# Reading a Helical Binder Against a Thioesterase Surface, One Mutation at a Time

How does a small protein hold a surface that is greasy in some places and positively charged in others? The target is the acyl-coenzyme A thioesterase PaaI from Bacteroidota, a protein containing the HGG motif. The binder is a 79-residue minibinder whose two helices lie against it. Every structure and every binding effect described here is a computational prediction, not a laboratory measurement.

Target sequence: MDNGITYFKTDAVQSFMRFAQHPFKFSAFLLMKLPAAWLAGVRLVSVSEQACVTRVPYRWLSQNPFKSTYFACLAMAGELSTGLPAMMYARSTEKRVSMLVTGMQATYLKKATGTTWFTCADIPAMKAAIEKAIATNEPTTVTIRSEGKNKEGIQIATFDITWSFKSR

Starting binder sequence: GVKEVLEDLLGMRDDYEDDLAEAQMALKVIKKDKQPGDYAELVSYINSFKAVIKALKAIIKALRPYAKVAAKLEKKVRN

Predicted structure:
Amino acid sequence: MDNGITYFKTDAVQSFMRFAQHPFKFSAFLLMKLPAAWLAGVRLVSVSEQACVTRVPYRWLSQNPFKSTYFACLAMAGELSTGLPAMMYARSTEKRVSMLVTGMQATYLKKATGTTWFTCADIPAMKAAIEKAIATNEPTTVTIRSEGKNKEGIQIATFDITWSFKSR
Amino acid sequence: GVKEVLEDLLGMRDDYEDDLAEAQMALKVIKKDKQPGDYAELVSYINSFKAVIKALKAIIKALRPYAKVAAKLEKKVRN
């Protein structure tokens, strides 16, 4: 805690990570709350306070008519990699914090003919935006990048997701 | 053609079989007495996946004999 003010309950953050990292509990949650993403094959790989990694396969249920992954399926995985850290911290505060995607910019660099892994590592910026929303009691936005790479580490797509946080 | 349709059906069946297996594992971690609505919803998904897989297997079995005929017709069009 750099400024001596604690905005996030440590136990709540740890509990969220334990739930999200459970291979079948999180899968059940995703099927029930985001069935489109689940059926596309979007899954969580890992979440921590440093990074969140999601993945989406190239398969019949995620394909486009050009023998690659449908761009919306890539977007679902990219957005989820930013949304899970956002949810983790927004649910771990004393005050209720709402969250909403207000914008998205996508760059598609190569055809996705296999599994694509999306990494969000700018979690400090996410936390800072939530802290500012609480401290100022005003809506706060932040743009967070997710980078998608294939199994060889080649960049497939990037997503810049703009999140809005509001404390009540 | 018929051969491409058969390949799509096989891919679809394989994906649904993977999804069924994962949903069945997920059901094992849902407490029916504590989460009865969630449990029932997951059972509904599992039953739907089973029904789709059964239908796909029946269609695939019926379609295979015609894939050979379609392949021959495609060769005749090329030559």

The target site offers Phe24, Leu31, Met32, Trp38 and Leu39 as nonpolar surface, with Trp60 and Leu61 at one end. Among them sit the positively charged Lys25, Arg43 and Arg59. A binder therefore has to bury greasy side chains while giving the charges suitable partners. In the starting model, binder helix 1 supplies most of the acids, and binder helix 2 adds mainly nonpolar packing. Each mutant below is compared with the working design, the best binder so far.

## Ala26→Ser/Phe49→Leu

Ala26, in binder helix 1, packs against the target's Ala28. Phe49, in helix 2, rests on the target's Trp38 and Leu39. The double mutant is predicted to bind far worse, so the starting binder remains the working design. The model settles on no reliable pose, leaving no new contacts to read. Leucine lacks phenylalanine's aromatic ring, which may cost packing on Trp38, but the two mutations are not separated.

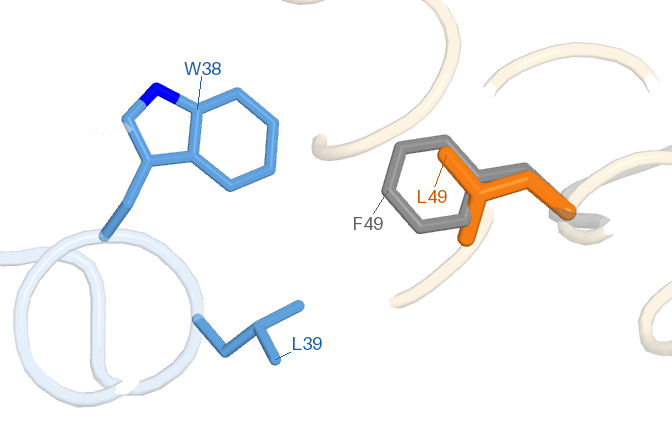
The Phe49→Leu mutation, with the old side chain in gray, the new one in orange and the target's Trp38 and Leu39 in blue; the mutant is laid onto the earlier design's pose. In every panel, a dashed line is a polar contact in that particular model; the discussion ignores those that don't recur across predictions.

## Lys34→Leu

Lys34 sits in the loop between the binder's helices and has no steady contact with the target. The mutant comes out ahead in the prediction and becomes the new working design. Leu34 now packs on the target's Met32, a natural match of two nonpolar side chains. Elsewhere, binder Glu22 gains contact with target Phe24, Ala23 with Trp38, and Leu42 with Leu31.

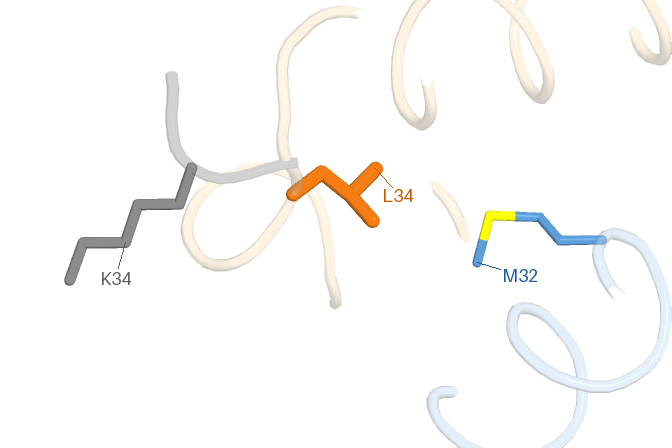
The Lys34→Leu mutation beside the target's Met32, with the old binder laid onto the new pose.

## Asp15→Glu

Asp15, in binder helix 1, packs on the target's Arg59, and its side chain hydrogen-bonds to the backbone of Trp60. The mutation keeps the negative charge and lengthens the side chain. Predicted binding is weaker, and Asp15 stays. Yet Glu15 shows the same listed contacts, so they do not explain the loss; the added length may fit less well.

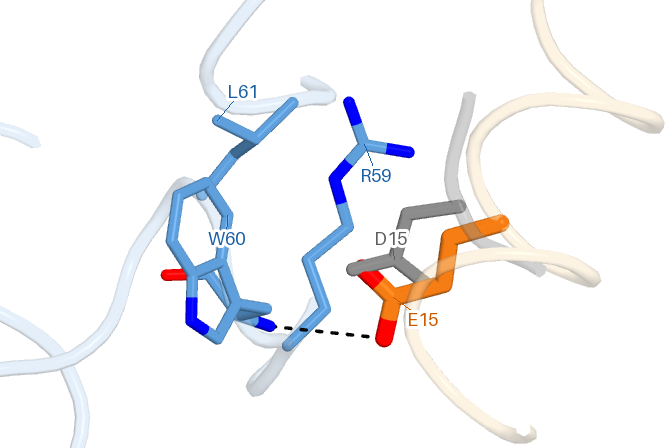
The Asp15→Glu mutation near the target's Arg59, Trp60 and Leu61.

## Glu22→Lys/Leu34→Ser

Glu22, in binder helix 1, packs on the target's Phe24, Trp38 and Arg43, hydrogen-bonds to Ser27 and forms a salt bridge with Arg43. Leu34 packs on the target's Met32. This mutant ranks far worse, and neither mutation is kept. No dependable pose emerges. Lysine would set a positive charge near the positive Arg43, a likely source of repulsion, though the loss of Leu34 could also contribute.

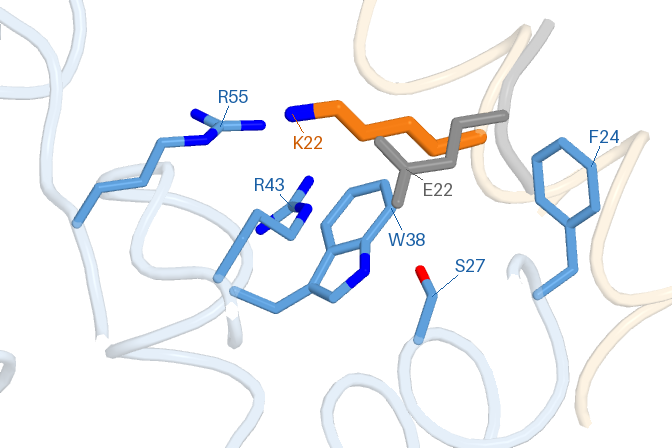
The Glu22→Lys mutation near the target's Phe24, Ser27, Trp38, Arg43 and Arg55, with the mutant laid onto the earlier design's pose.

## Asp19→Phe/Glu22→Met

Both residues lie in binder helix 1. Asp19 packs on the target's Trp38 and makes salt bridges with Arg43 and Arg59; Glu22 has the contacts just described. Together the mutations are predicted to weaken binding severely, and the working design is unchanged. The interface is not modelled with confidence. Removing both acids takes away both of Arg43's salt-bridge partners at once, which probably hurts, but the individual shares are unknown.

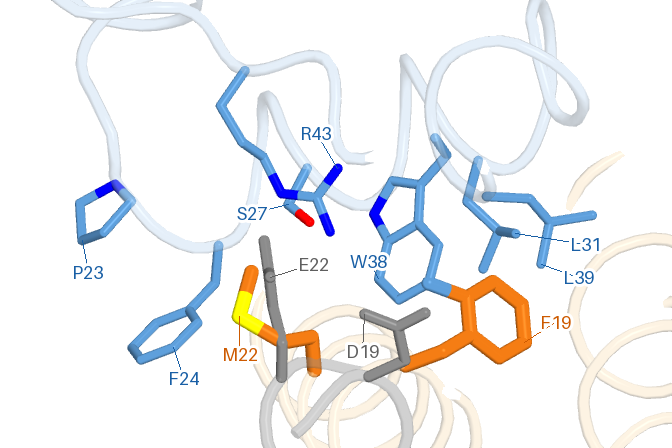
The Asp19→Phe and Glu22→Met mutations near the target's Pro23, Phe24, Ser27, Leu31, Trp38, Leu39 and Arg43.

## Asp15→Arg/Ala23→Leu

Asp15 again faces the target's Arg59 and the backbone of Trp60, while Ala23, also in binder helix 1, packs on Trp38. The mutant falls far behind in the prediction, and both original residues stay. Its pose is too uncertain to interpret. Arginine brings a positive charge toward the target's own arginine, a plausible problem, although the bulkier Leu23 may share the blame.

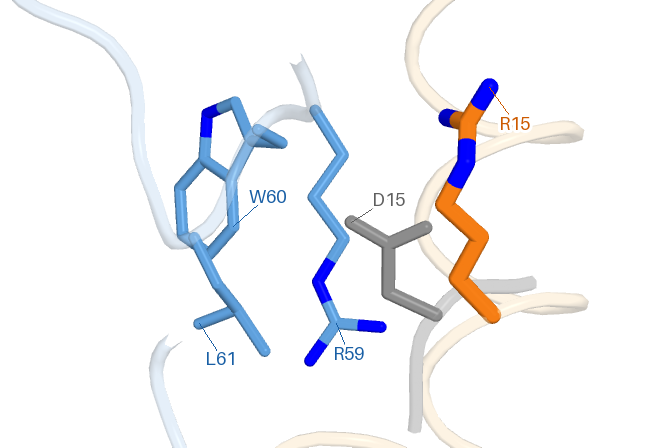
The Asp15→Arg mutation near the target's Arg59, Trp60 and Leu61.

## Ala23→Gln/Val29→Ile

Ala23 packs on the target's Trp38. Farther along binder helix 1, Val29 packs on the target's His22, Phe24 and Lys25. With both mutations, predicted binding is much weaker, and the working design stands. Again there is no trustworthy pose. Glutamine places a polar group where a small nonpolar one faced Trp38, which may be unfavorable, but the pair cannot be untangled.

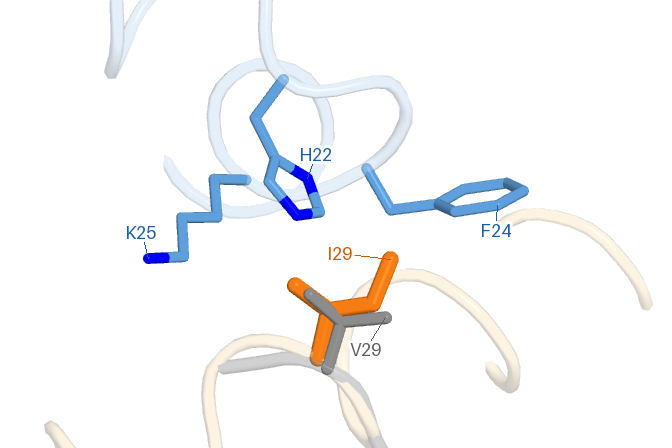
The Val29→Ile mutation near the target's His22, Phe24 and Lys25, with the mutant laid onto the earlier design's pose.

## Asp8→Glu/Glu22→Tyr

Asp8, near the start of binder helix 1, makes only slight contact with the target's Trp60. Glu22 holds its salt bridge with Arg43, its hydrogen bond to Ser27 and its packing on Phe24 and Trp38. The mutant ranks far worse and is set aside. The model offers no pose firm enough to show new contacts. Tyrosine lacks the negative charge that pairs with Arg43, a likely handicap, while Asp8→Glu preserves charge.

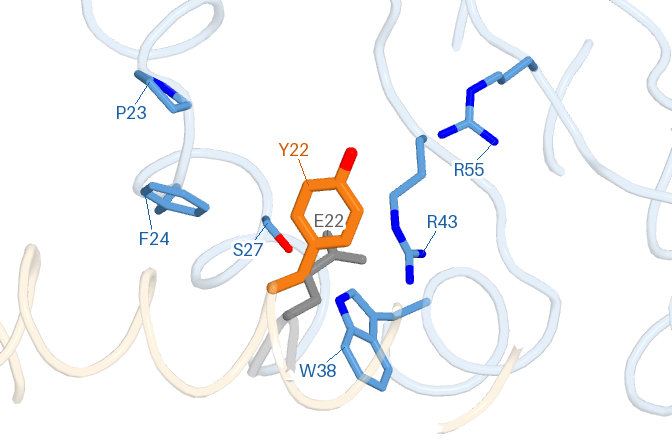
The Glu22→Tyr mutation near the target's Pro23, Phe24, Ser27, Trp38, Arg43 and Arg55.

## Val29→Trp

Val29 packs on the target's His22, Phe24 and Lys25. Here it alone changes, to a much larger aromatic residue. Predicted binding is about the same, so the working design keeps valine. Trp29 still packs on His22 and Phe24 but loses Lys25. The largely preserved contacts probably account for the small effect.

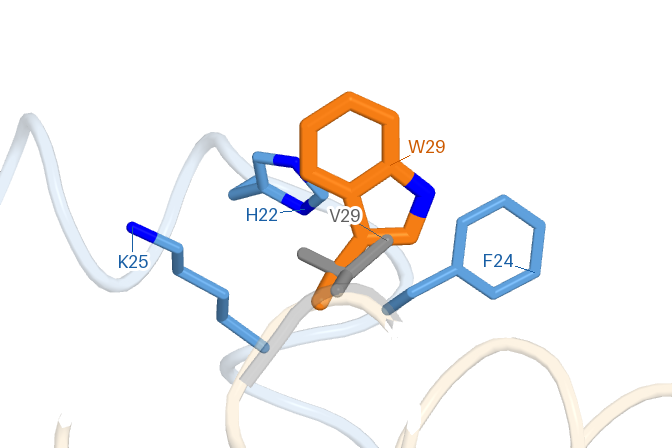
The Val29→Trp mutation near the target's His22, Phe24 and Lys25.

## Glu22→Asp

This mutation changes Glu22 alone. It retains the negative charge but shortens the side chain that reaches the target's Phe24, Ser27, Trp38 and Arg43. The mutant is predicted to bind far worse, and Glu22 remains. Asp22 packs only on Trp38; the salt bridge and the hydrogen bond are gone. The shorter side chain probably cannot keep all of glutamate's contacts, so charge alone seems insufficient.

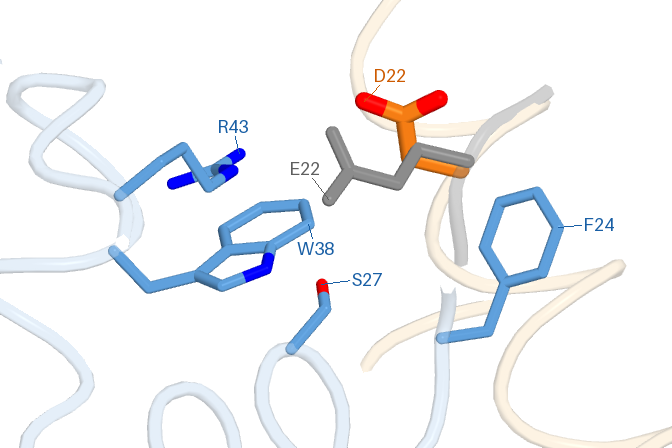
The Glu22→Asp mutation near the target's Phe24, Ser27, Trp38 and Arg43.

## Tyr16→Val/Asp19→Pro

Tyr16, in binder helix 1, packs on the target's Leu61. Asp19, one turn farther along, packs on Trp38 and pairs with Arg43 and Arg59. The double mutant comes out far behind, and neither mutation is carried forward. The predicted pose is unreliable. Proline fits poorly inside a helix, so it may disturb helix 1, while valine also removes an aromatic ring.

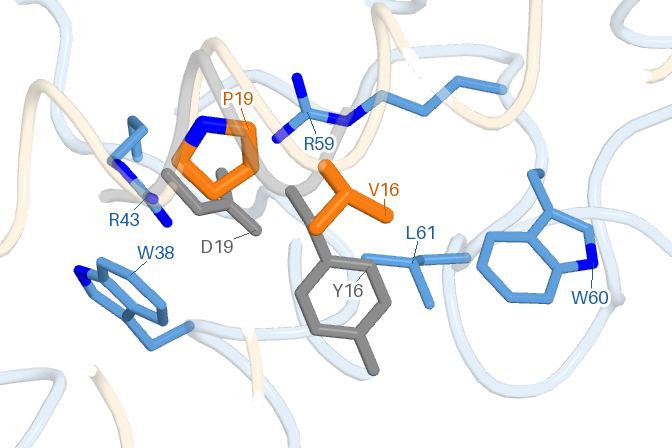
The Tyr16→Val and Asp19→Pro mutations near the target's Trp38, Arg43, Arg59, Trp60 and Leu61.

## Asp19→His/Ala26→Ser

Asp19 has the packing and salt bridges just described, and Ala26 packs on the target's Ala28. The mutant is predicted to bind better, and both mutations enter the working design. His19 packs on the target's Trp38, Leu39 and Leu61, and its side chain hydrogen-bonds to the backbone of Leu39. Ser26 packs on Phe24 and Ala28 and hydrogen-bonds to the backbone of Phe24.

Asp19's salt bridges disappear, but binder Asp18 now pairs with Arg59. Binder Glu22 loses packing on Arg43, and Ala23 loses Trp38. The new nonpolar and polar contacts may outweigh these losses, though the credit cannot be divided.

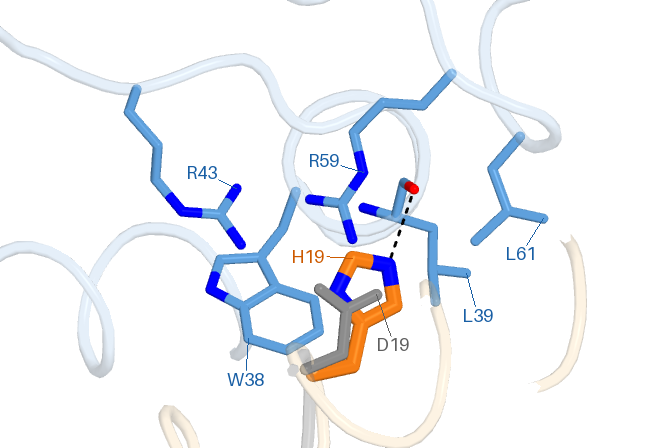
The Asp19→His mutation near the target's Trp38, Leu39, Arg43, Arg59 and Leu61.

## Glu22→Gln/Tyr45→Phe

Glu22 now packs on the target's Phe24, Ser27 and Trp38, hydrogen-bonds to Ser27 and keeps its salt bridge with Arg43. Tyr45, in binder helix 2, packs on Leu31. The mutant ranks far worse, and both residues stay. Gln22 retains only a hydrogen bond to Arg43, whereas Phe45 packs on both Leu31 and Trp38.

Binder Ala23 regains Trp38, but Tyr16 loses Leu61, Ser26 loses its packing on Phe24, and Phe49 loses Leu39. Glutamine is about as long as glutamate but uncharged, so the missing charge is a likely contributor.

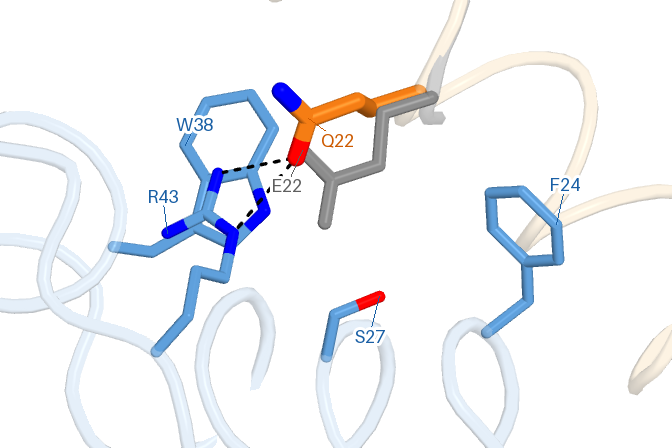
The Glu22→Gln mutation near the target's Phe24, Ser27, Trp38 and Arg43.

## Asp14→Glu/Leu56→Ile

Asp14, in binder helix 1, and Leu56, in helix 2, both lack steady contact with the target. Predicted binding is stronger for this mutant, which becomes the working design. Glu14 only grazes the target's Arg59, and Ile56 still touches nothing there. Opposite charges may help slightly at Arg59, but the contacts leave most of the gain unexplained.

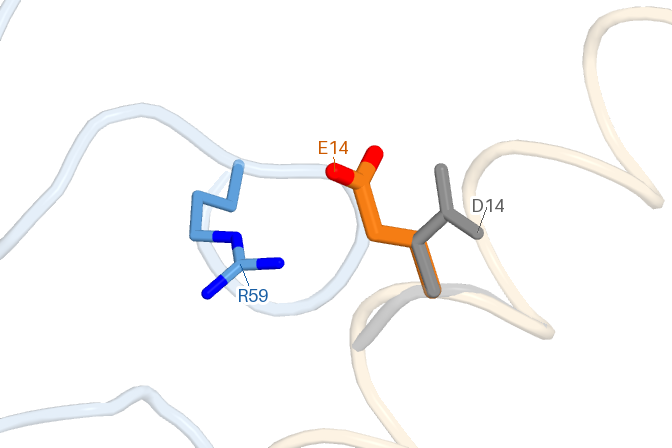
The Asp14→Glu mutation near the target's Arg59.

## Asn47→Pro

Asn47 lies within binder helix 2, without a steady target contact. The mutant is predicted to bind worse, and asparagine stays. Pro47 touches nothing on the target either, but contacts shift elsewhere. Binder Asp33 gains a salt bridge with Lys25, and Leu34 packs on Met32; meanwhile Asp15 loses packing on Trp60, Glu22 on Trp38, and Glu41 on Met32. Proline's poor fit within helices may explain the disturbance.

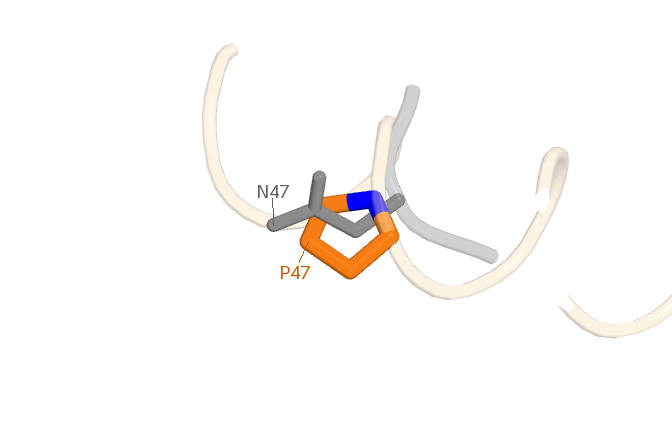
The Asn47→Pro mutation, with no target residue close enough to be drawn.

## Ala23→Val/Gln35→Asp

Ala23 packs on the target's Trp38, while Gln35, in the binder's loop, has no steady contact. Predicted binding is essentially unchanged, so neither mutation is adopted. Val23 packs on Leu31 instead of Trp38, and Asp35 remains without a partner. Binder Val29 loses Phe24, Ile30 loses Ala28, and Leu42 loses Leu31. The new contact may offset some of these losses.

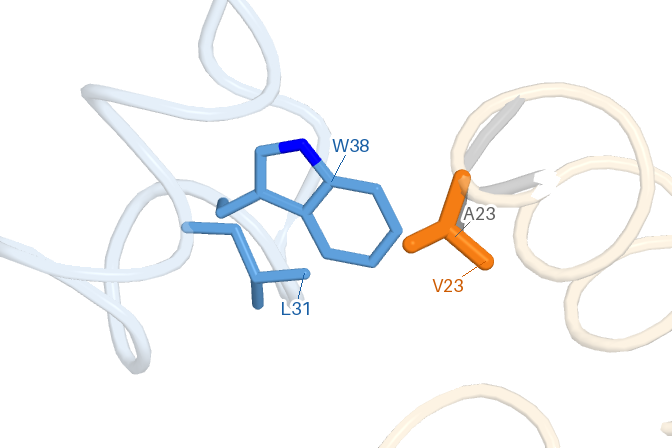
The Ala23→Val mutation near the target's Leu31 and Trp38.

## Ala70→Val

Ala70 sits far along binder helix 2, away from the target. The mutant ranks level with the working design, which keeps alanine. Val70 makes no steady target contact either, consistent with the absence of a clear effect.

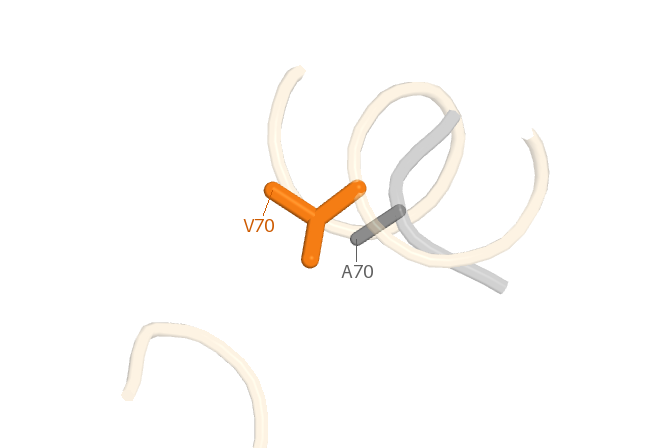
The Ala70→Val mutation, with no target residue close enough to be drawn.

## The Final Design

The best design carries Asp14→Glu, Asp19→His, Ala26→Ser, Lys34→Leu and Leu56→Ile. It is predicted to bind far better than the starting binder, with a confidently modelled interface.

Final binder sequence: GVKEVLEDLLGMREDYEDHLAEAQMSLKVIKKDLQPGDYAELVSYINSFKAVIKAIKAIIKALRPYAKVAAKLEKKVRN

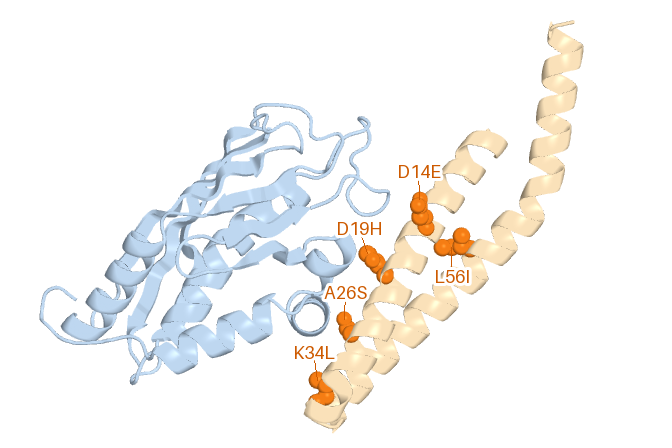
The whole final complex, with the target in pale blue, the binder in pale orange and the side chains that differ from the start shown as orange spheres.

## What This Target Wants from a Binder

The predictions favor an acid of the right length at binder position 22. Glutamate packs on the target's Phe24, Ser27, Trp38 and Arg43, hydrogen-bonds to Ser27 and pairs with Arg43. Aspartate alone is much worse; lysine, methionine, tyrosine and glutamine also appear in far weaker mutants, though always with a second mutation.

At position 15, the predictions favor aspartate, which in the final model pairs with target Arg59 and hydrogen-bonds to the backbone of Trp60 and Leu61. Glutamate alone is worse, and arginine appears in a much worse pair. Position 19 need not be acidic: histidine is favored alongside Ser26, while phenylalanine and proline occur only in poor pairs. Ser26 also appears in the failed pair with Leu49, so its value depends on context or is masked there.

Nonpolar packing matters too. In the final model, binder Met12 covers Trp60, Tyr16 covers Leu61, and Phe49 covers Trp38 and Leu39. Leu42 and Tyr45 pack near Leu31. Met12 and Leu42 are never varied, so their importance is inferred from contacts alone. Leucine at position 34 is favored over lysine, even though its packing on Met32 is not steady in the final model. Position 29 tolerates tryptophan, and position 23 tolerates valine when paired with Asp35.

What the predictions advise against is shortening or neutralizing Glu22, placing positive charge opposite the target's arginines, and inserting proline within the binder's helices. The evidence is firmest where one mutation was tried alone, and all of it awaits experiment.